Target, a head-tail connector protein from Phyllobacteriaceae: MALDLAGMKAHCNVTGTTDDAVLTRLLAAAQKHVERLLGYALSDTVALPGGAPEDLEHAIYMLAADWYSNREATLVGVTAQPIPFGVASIVAEHRRYTFGLTDEVADNG

Starting binder, a nanobody of 120 residues: EVQLAESGGGLVEPGGSLRLSCAASGRIASDTILGWGRQAPGKQRELVATIIGSDTALYVDSVKGRFTISRDNAKNTVYLQMNSLKPEDTAVYYCNAEDEESGNPLAMSWGQGTQVTVSS

The site ran along the target's helical stretch from Asp20 to Arg36, and included residues near its N terminus, Ser43, Trp67 and the segment from Leu75 to Thr79. Residues are numbered sequentially along each chain, not by an antibody scheme. Nothing was measured: every structure and every effect on binding was a computed prediction. Each candidate was made from, and compared with, the parent sequence, the best design up to that point.

## Candidate 1

The first replacement was leucine 58 to threonine, in the binder's CDR2, where the leucine lay against the target's Thr24, Leu27 and Ala28. What it did to predicted binding was weaken it greatly. No reliable pose emerged; threonine was probably too short and polar for this largely nonpolar patch.

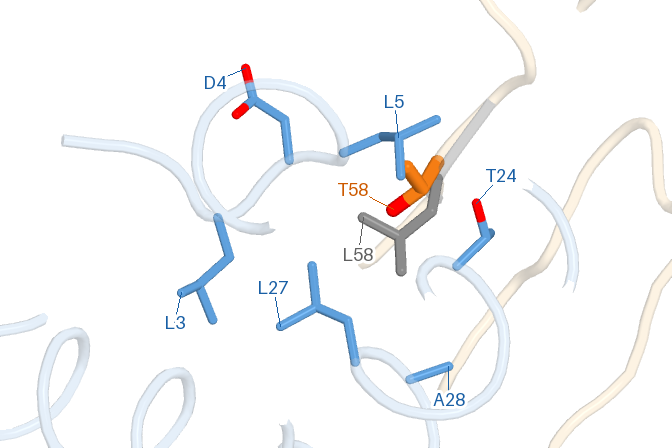
Leucine 58 to threonine, overlaid on the parent's pose near Thr24, Leu27 and Ala28, with the old side chain gray, the new one orange and target residues blue. In every panel, a dashed line is a polar contact in that particular model; only those that persist from model to model count as bonds in the text.

## Candidate 2

Isoleucine 33 to serine altered a CDR1 residue resting on the target's Arg25, Ala28, Ala29 and Lys32. The computed consequence was much worse binding. The binder could not be placed with confidence, plausibly because serine left the two alanines uncovered.

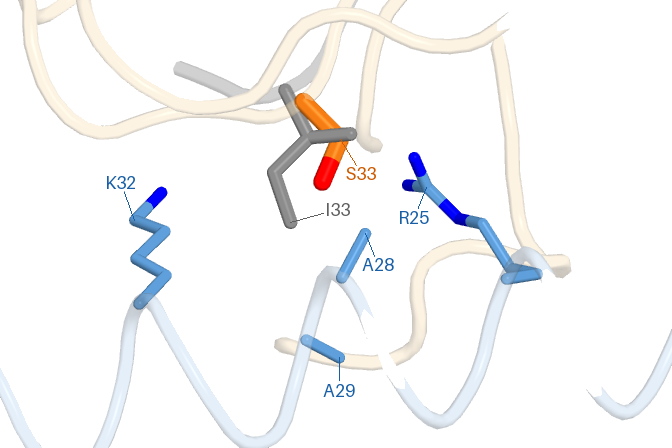
Isoleucine 33 to serine, overlaid on the parent's pose by Arg25, Ala28, Ala29 and Lys32.

## Candidate 3

Aspartate 31 to glycine came with threonine 56 to valine. Asp31, in CDR1, had a backbone hydrogen bond with the target's Lys32 and a salt bridge to its Arg36; Thr56, in CDR2, grazed target Gln31. Against the parent, the predicted outcome was a loss. The pose became uncertain. A looser CDR1 or the missing threonine hydroxyl could have been responsible.

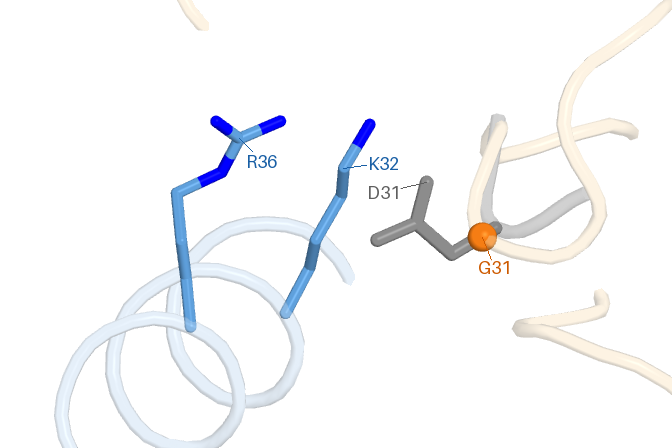
Aspartate 31 to glycine, with target Lys32 and Arg36.

## Candidate 4

Aspartate 31 to tryptophan removed the same partner of target Lys32 and Arg36. This left modelled binding about as it was. The ring leaned on Lys32, perhaps offsetting several losses, which included the salt bridges from binder positions 31 and 100 to Arg36.

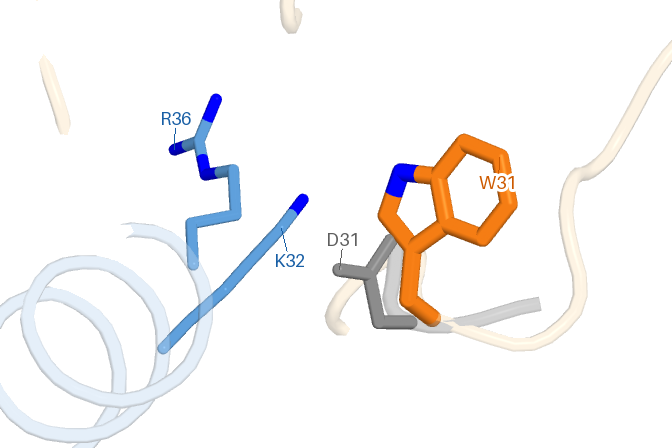
Aspartate 31 to tryptophan, beside target Lys32 and Arg36.

## Candidate 5

Alanine 29 to serine changed a CDR1 residue that only brushed the target's Arg36. As a consequence, predicted binding improved. Serine made the same marginal contact, so the contacts did not explain the gain. This candidate became the parent sequence.

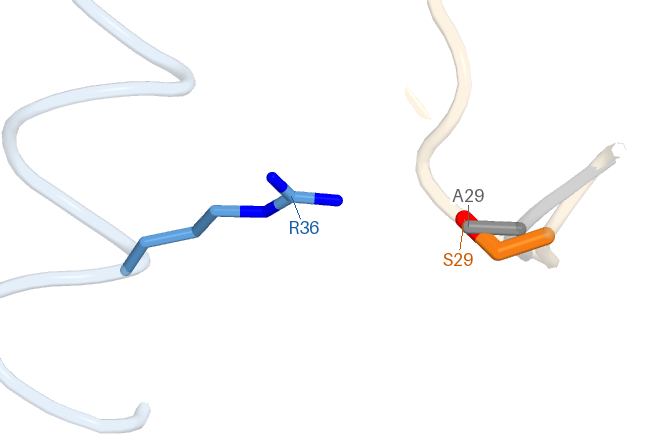
Alanine 29 to serine, near target Arg36.

## Candidate 6

Glycine 103 to aspartate was paired with methionine 108 to leucine, both in CDR3. Gly103 hydrogen-bonded, backbone to backbone, with the target's Gly77, Val78 and Thr79, and Met108 lay on its Arg25. Relative to the parent, the computed outcome was a loss. Both new residues kept those contacts, but binder Ser102 lost its backbone bond to Gly77. Aspartate may have strained the loop, though neither replacement was tested alone.

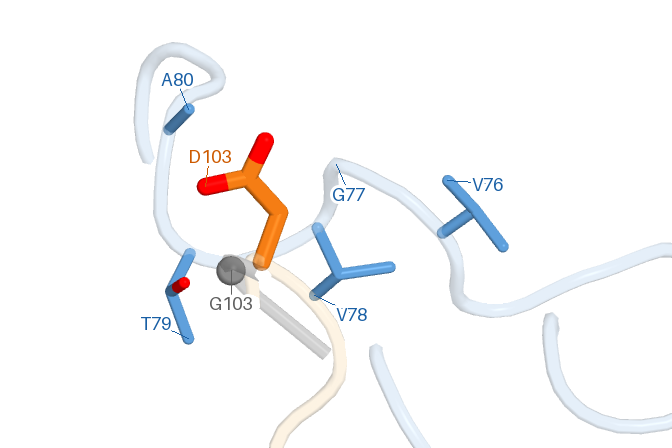
Glycine 103 to aspartate, along target residues Val76 to Ala80.

## Candidate 7

Isoleucine 52 to leucine reshaped a CDR2 side chain touching the target's Ala28 and Gln31. What this did to predicted binding was strengthen it. Leucine met Gln31 and Lys32, while binder Pro105 gained target Thr79 and binder Leu58 left target Thr24. The shifted branch point may have let the binder settle better on the helix. This became the parent sequence, retaining Ser29.

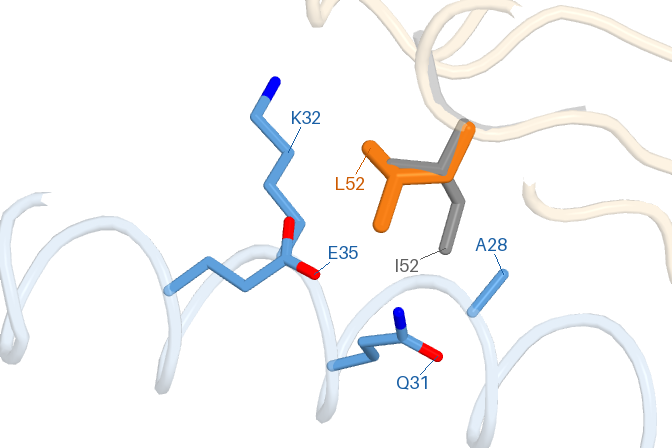
Isoleucine 52 to leucine, with target Ala28, Gln31, Lys32 and Glu35.

## Candidate 8

Glutamate 98 to phenylalanine replaced a CDR3 residue that lay along the target's Lys32 and formed a salt bridge with it. Modelled binding worsened. The ring reached target Arg25, Ala28 and Ala29, but the binder's CDR3 lost backbone bonds to target Gly77 and Val78. Added nonpolar contact apparently did not repay those bonds and the charge pair.

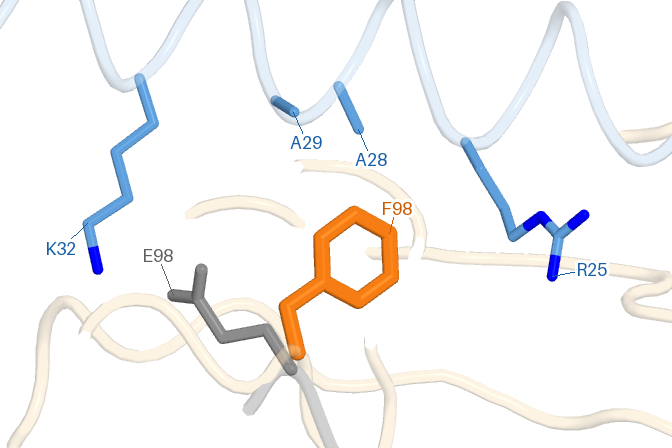
Glutamate 98 to phenylalanine, with target Arg25, Ala28, Ala29 and Lys32.

## Candidate 9

Aspartate 55 to lysine reversed the charge of a CDR2 residue hydrogen-bonded to the target's Ser43. Compared with the parent, the predicted outcome was a wash. Lysine simply rested against Ser43, suggesting that the hydrogen bond contributed little.

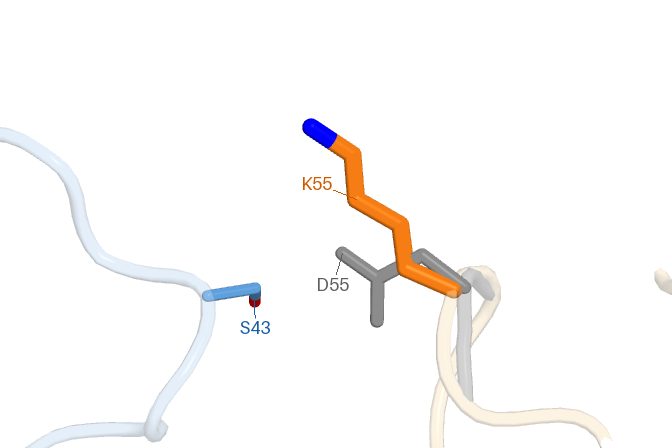
Aspartate 55 to lysine, next to target Ser43.

## Candidate 10

Leucine 52 to glutamate accompanied proline 105 to asparagine. Leu52 touched the target's Gln31 and Lys32. Pro105, in CDR3, nestled among target Leu26, Trp67, Leu75, Val78 and Thr79, its backbone bonded to Arg25. The pair weakened predicted binding severely, and no dependable pose remained. Losing a rigid ring from a hydrophobic pocket was a plausible cause, but so was the new charge at 52.

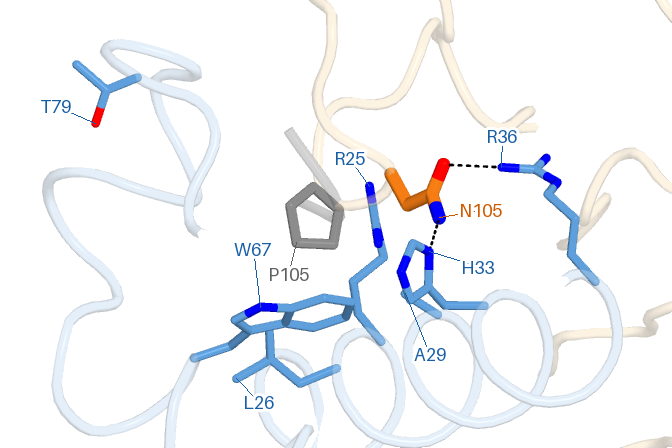
Proline 105 to asparagine, with target Arg25, Leu26, Trp67 and Thr79 among the residues drawn.

## Candidate 11

Aspartate 31 to arginine put a positive charge in place of the acid paired with the target's Arg36. Computed binding held. The backbone bond to target Lys32 survived, although binder positions 31 and 100 both lost their bridges to Arg36. As with tryptophan, pairing with that arginine appeared dispensable.

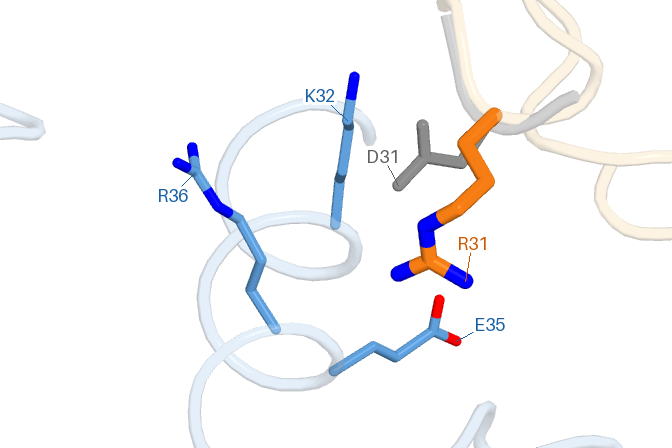
Aspartate 31 to arginine, with target Lys32, Glu35 and Arg36.

## Candidate 12

Glutamate 98 to proline again removed a salt bridge to the target's Lys32. With the parent as reference, the predicted outcome was a large loss. No pose could be trusted. Besides lacking charge, proline has no backbone amide hydrogen and may have distorted the base of CDR3.

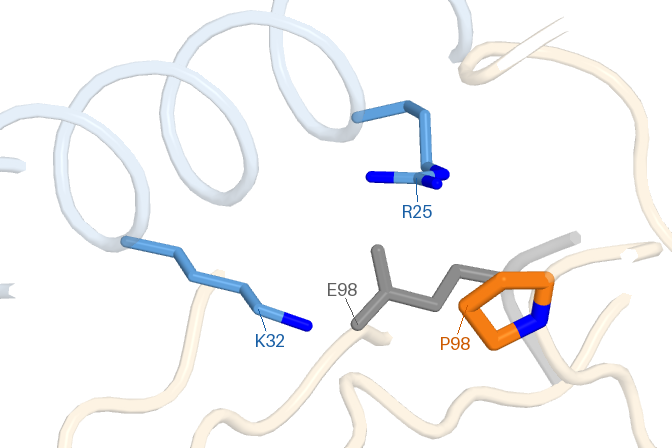
Glutamate 98 to proline, overlaid on the parent's pose near target Arg25 and Lys32.

## Candidate 13

Serine 29 to asparagine enlarged the residue skimming the target's Arg36. This left expected binding essentially unchanged. Asparagine made no lasting target contact, implying that direct contact mattered little here.

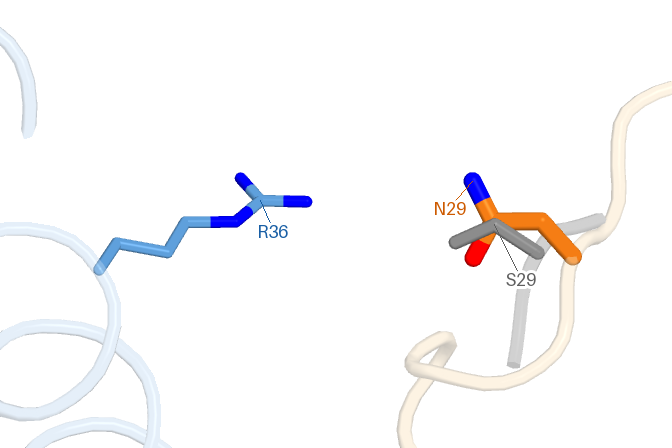
Serine 29 to asparagine, near target Arg36.

## Candidate 14

Isoleucine 33 to tyrosine brought an aromatic ring to the position covering the target's Arg25, Ala28, Ala29 and Lys32. Predicted binding worsened sharply. Tyrosine kept all but Arg25, and binder Pro105 lost both its bond to Arg25 and its contact with target Thr79. Together with the serine result, this suggested a space fitted to a medium aliphatic side chain.

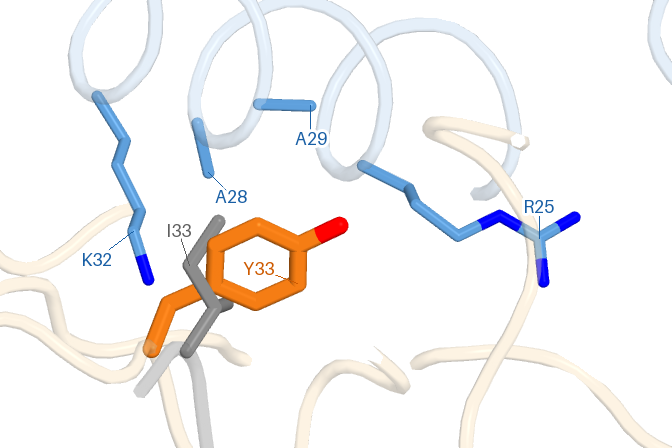
Isoleucine 33 to tyrosine, against target Arg25, Ala28, Ala29 and Lys32.

## Candidate 15

Serine 102 to aspartate changed a CDR3 residue whose backbone bonded to that of the target's Gly77. Against the parent, the modelled outcome was a loss. Aspartate only grazed Gly77 and Val78, and binder Pro105 lost target Leu75. The charged side chain probably disturbed the fit between the two backbones.

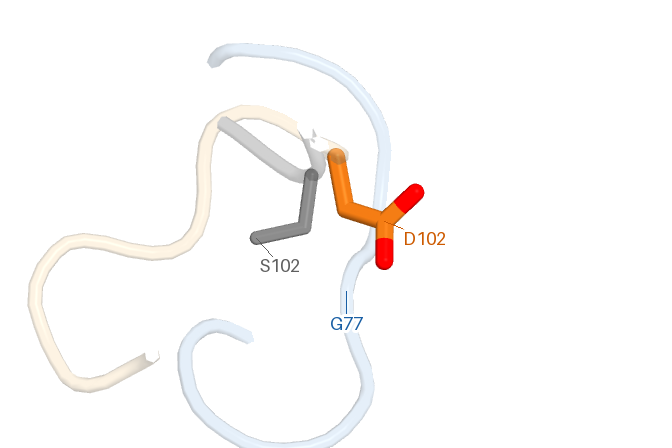
Serine 102 to aspartate, beside target Gly77.

## Candidate 16

Asparagine 104 to isoleucine replaced a CDR3 residue lying against the target's Leu75. What it did to predicted binding was weaken it greatly. The pose was left unresolved, although a hydrophobic neighbor might seem to suit leucine. Asparagine may have supported a turn that a branched residue could not adopt.

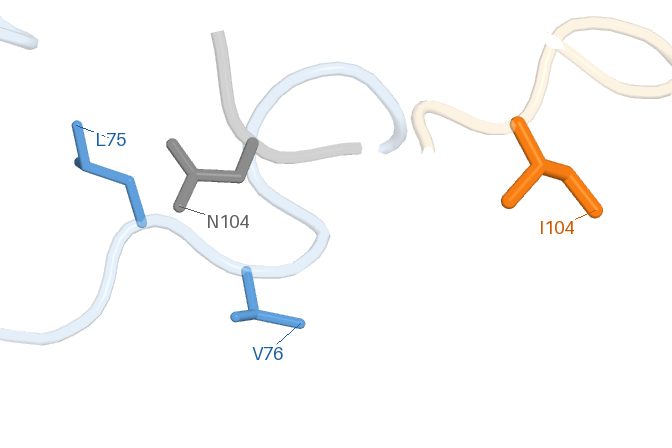
Asparagine 104 to isoleucine, overlaid on the parent's pose by target Leu75 and Val76.

## Candidate 17

Asparagine 104 to glutamine lengthened the same neighbor of target Leu75 by one methylene. Computed binding became far worse, again without a credible pose. Since keeping the amide was not enough, asparagine's exact reach or backbone preferences probably mattered.

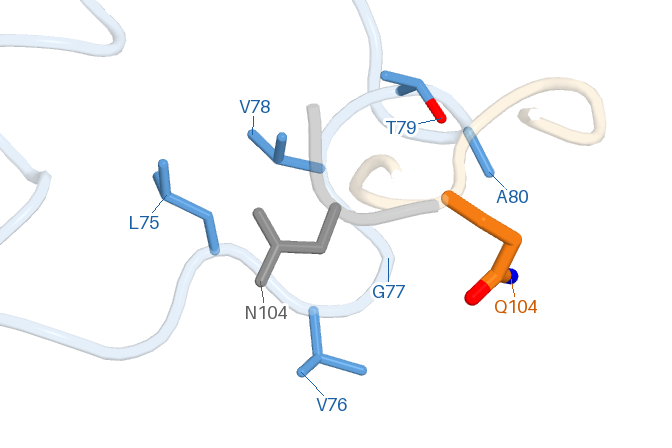
Asparagine 104 to glutamine, overlaid on the parent's pose along target Leu75 to Ala80.

## Candidate 18

Leucine 58 to phenylalanine enlarged the residue then touching the target's Leu27 and Ala28. Relative to the parent, the predicted outcome was a draw. The ring kept both contacts and added target Leu3 and Asp4. The position seemed to need nonpolar bulk, with no reward for exceeding leucine.

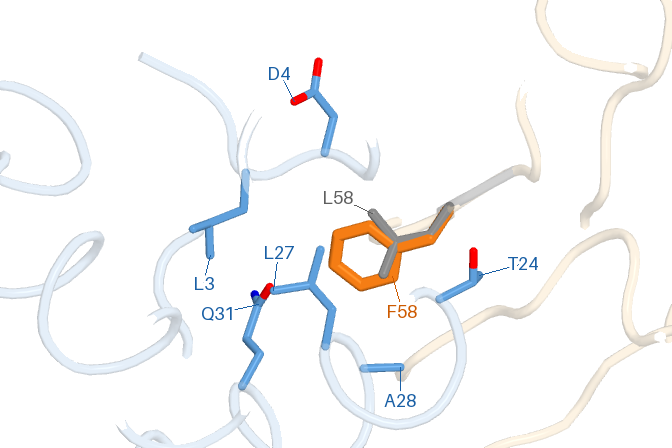
Leucine 58 to phenylalanine, with target Leu3, Asp4, Leu27 and Ala28 among its surroundings.

## Candidate 19

Leucine 52 to threonine was combined with glutamate 98 to aspartate. Leu52 lay on the target's Gln31 and Lys32, and Glu98 both touched and ion-paired with Lys32. Together they strengthened predicted binding. Thr52 rested on target Ala28, and Asp98 kept the salt bridge. Binder Ser54 gained hydrogen bonds to target Gln31 and Glu35, and binder Thr56 closed onto Gln31. The shorter side chains may have let CDR2 approach the helix, but neither could be credited alone. Both were kept.

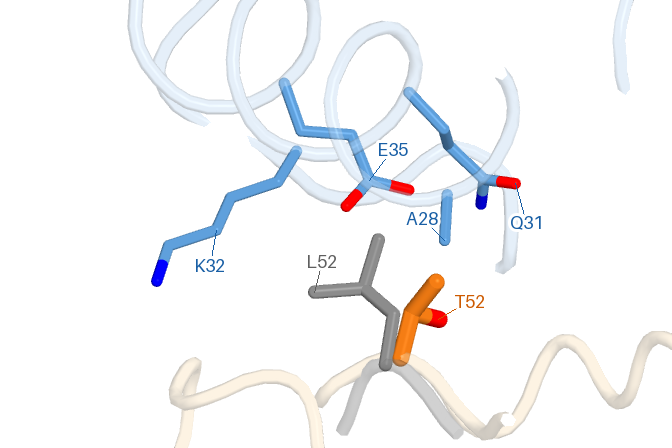
Leucine 52 to threonine, with target Ala28, Gln31, Lys32 and Glu35.

## The resulting design

Candidate 19 was the best overall, with a confidently modelled interface and far better predicted binding than the start. Its net replacements were alanine 29 to serine, isoleucine 52 to threonine and glutamate 98 to aspartate.

Final sequence: EVQLAESGGGLVEPGGSLRLSCAASGRISSDTILGWGRQAPGKQRELVATITGSDTALYVDSVKGRFTISRDNAKNTVYLQMNSLKPEDTAVYYCNADDEESGNPLAMSWGQGTQVTVSS

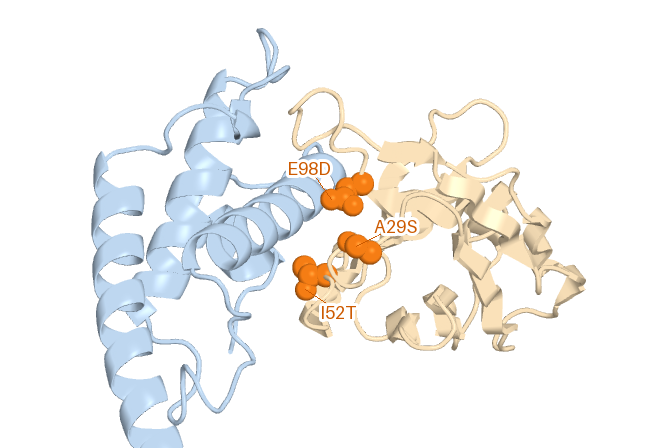
The final complex, target pale blue and binder pale orange, with side chains that differ from the start as orange spheres.

## What the target wanted

The predictions favored nonpolar cover for the target's helix around Ala28: isoleucine at binder position 33, and leucine or phenylalanine at 58. Beside that patch they favored an acid at 98, paired with target Lys32. The best design combined aspartate there with a compact threonine at 52, while its Ser54 and Thr56 hydrogen-bonded to target Gln31.

In the binder's CDR3, they favored keeping Ser102, Gly103, Asn104 and Pro105, which matched the target's backbone from Gly77 to Thr79 and covered the hydrophobic surface of its Leu26, Trp67 and Leu75. The evidence was direct for 102 and 104, but came only from paired replacements for 103 and 105. At the binder's margins, serine or asparagine suited 29, position 31 accepted tryptophan or arginine, and 55 accepted either charge.

The changes to avoid, on these predictions, were small polar residues at 33 or 58, tyrosine at 33, phenylalanine or proline at 98, aspartate at 102, and even the conservative step to glutamine at 104.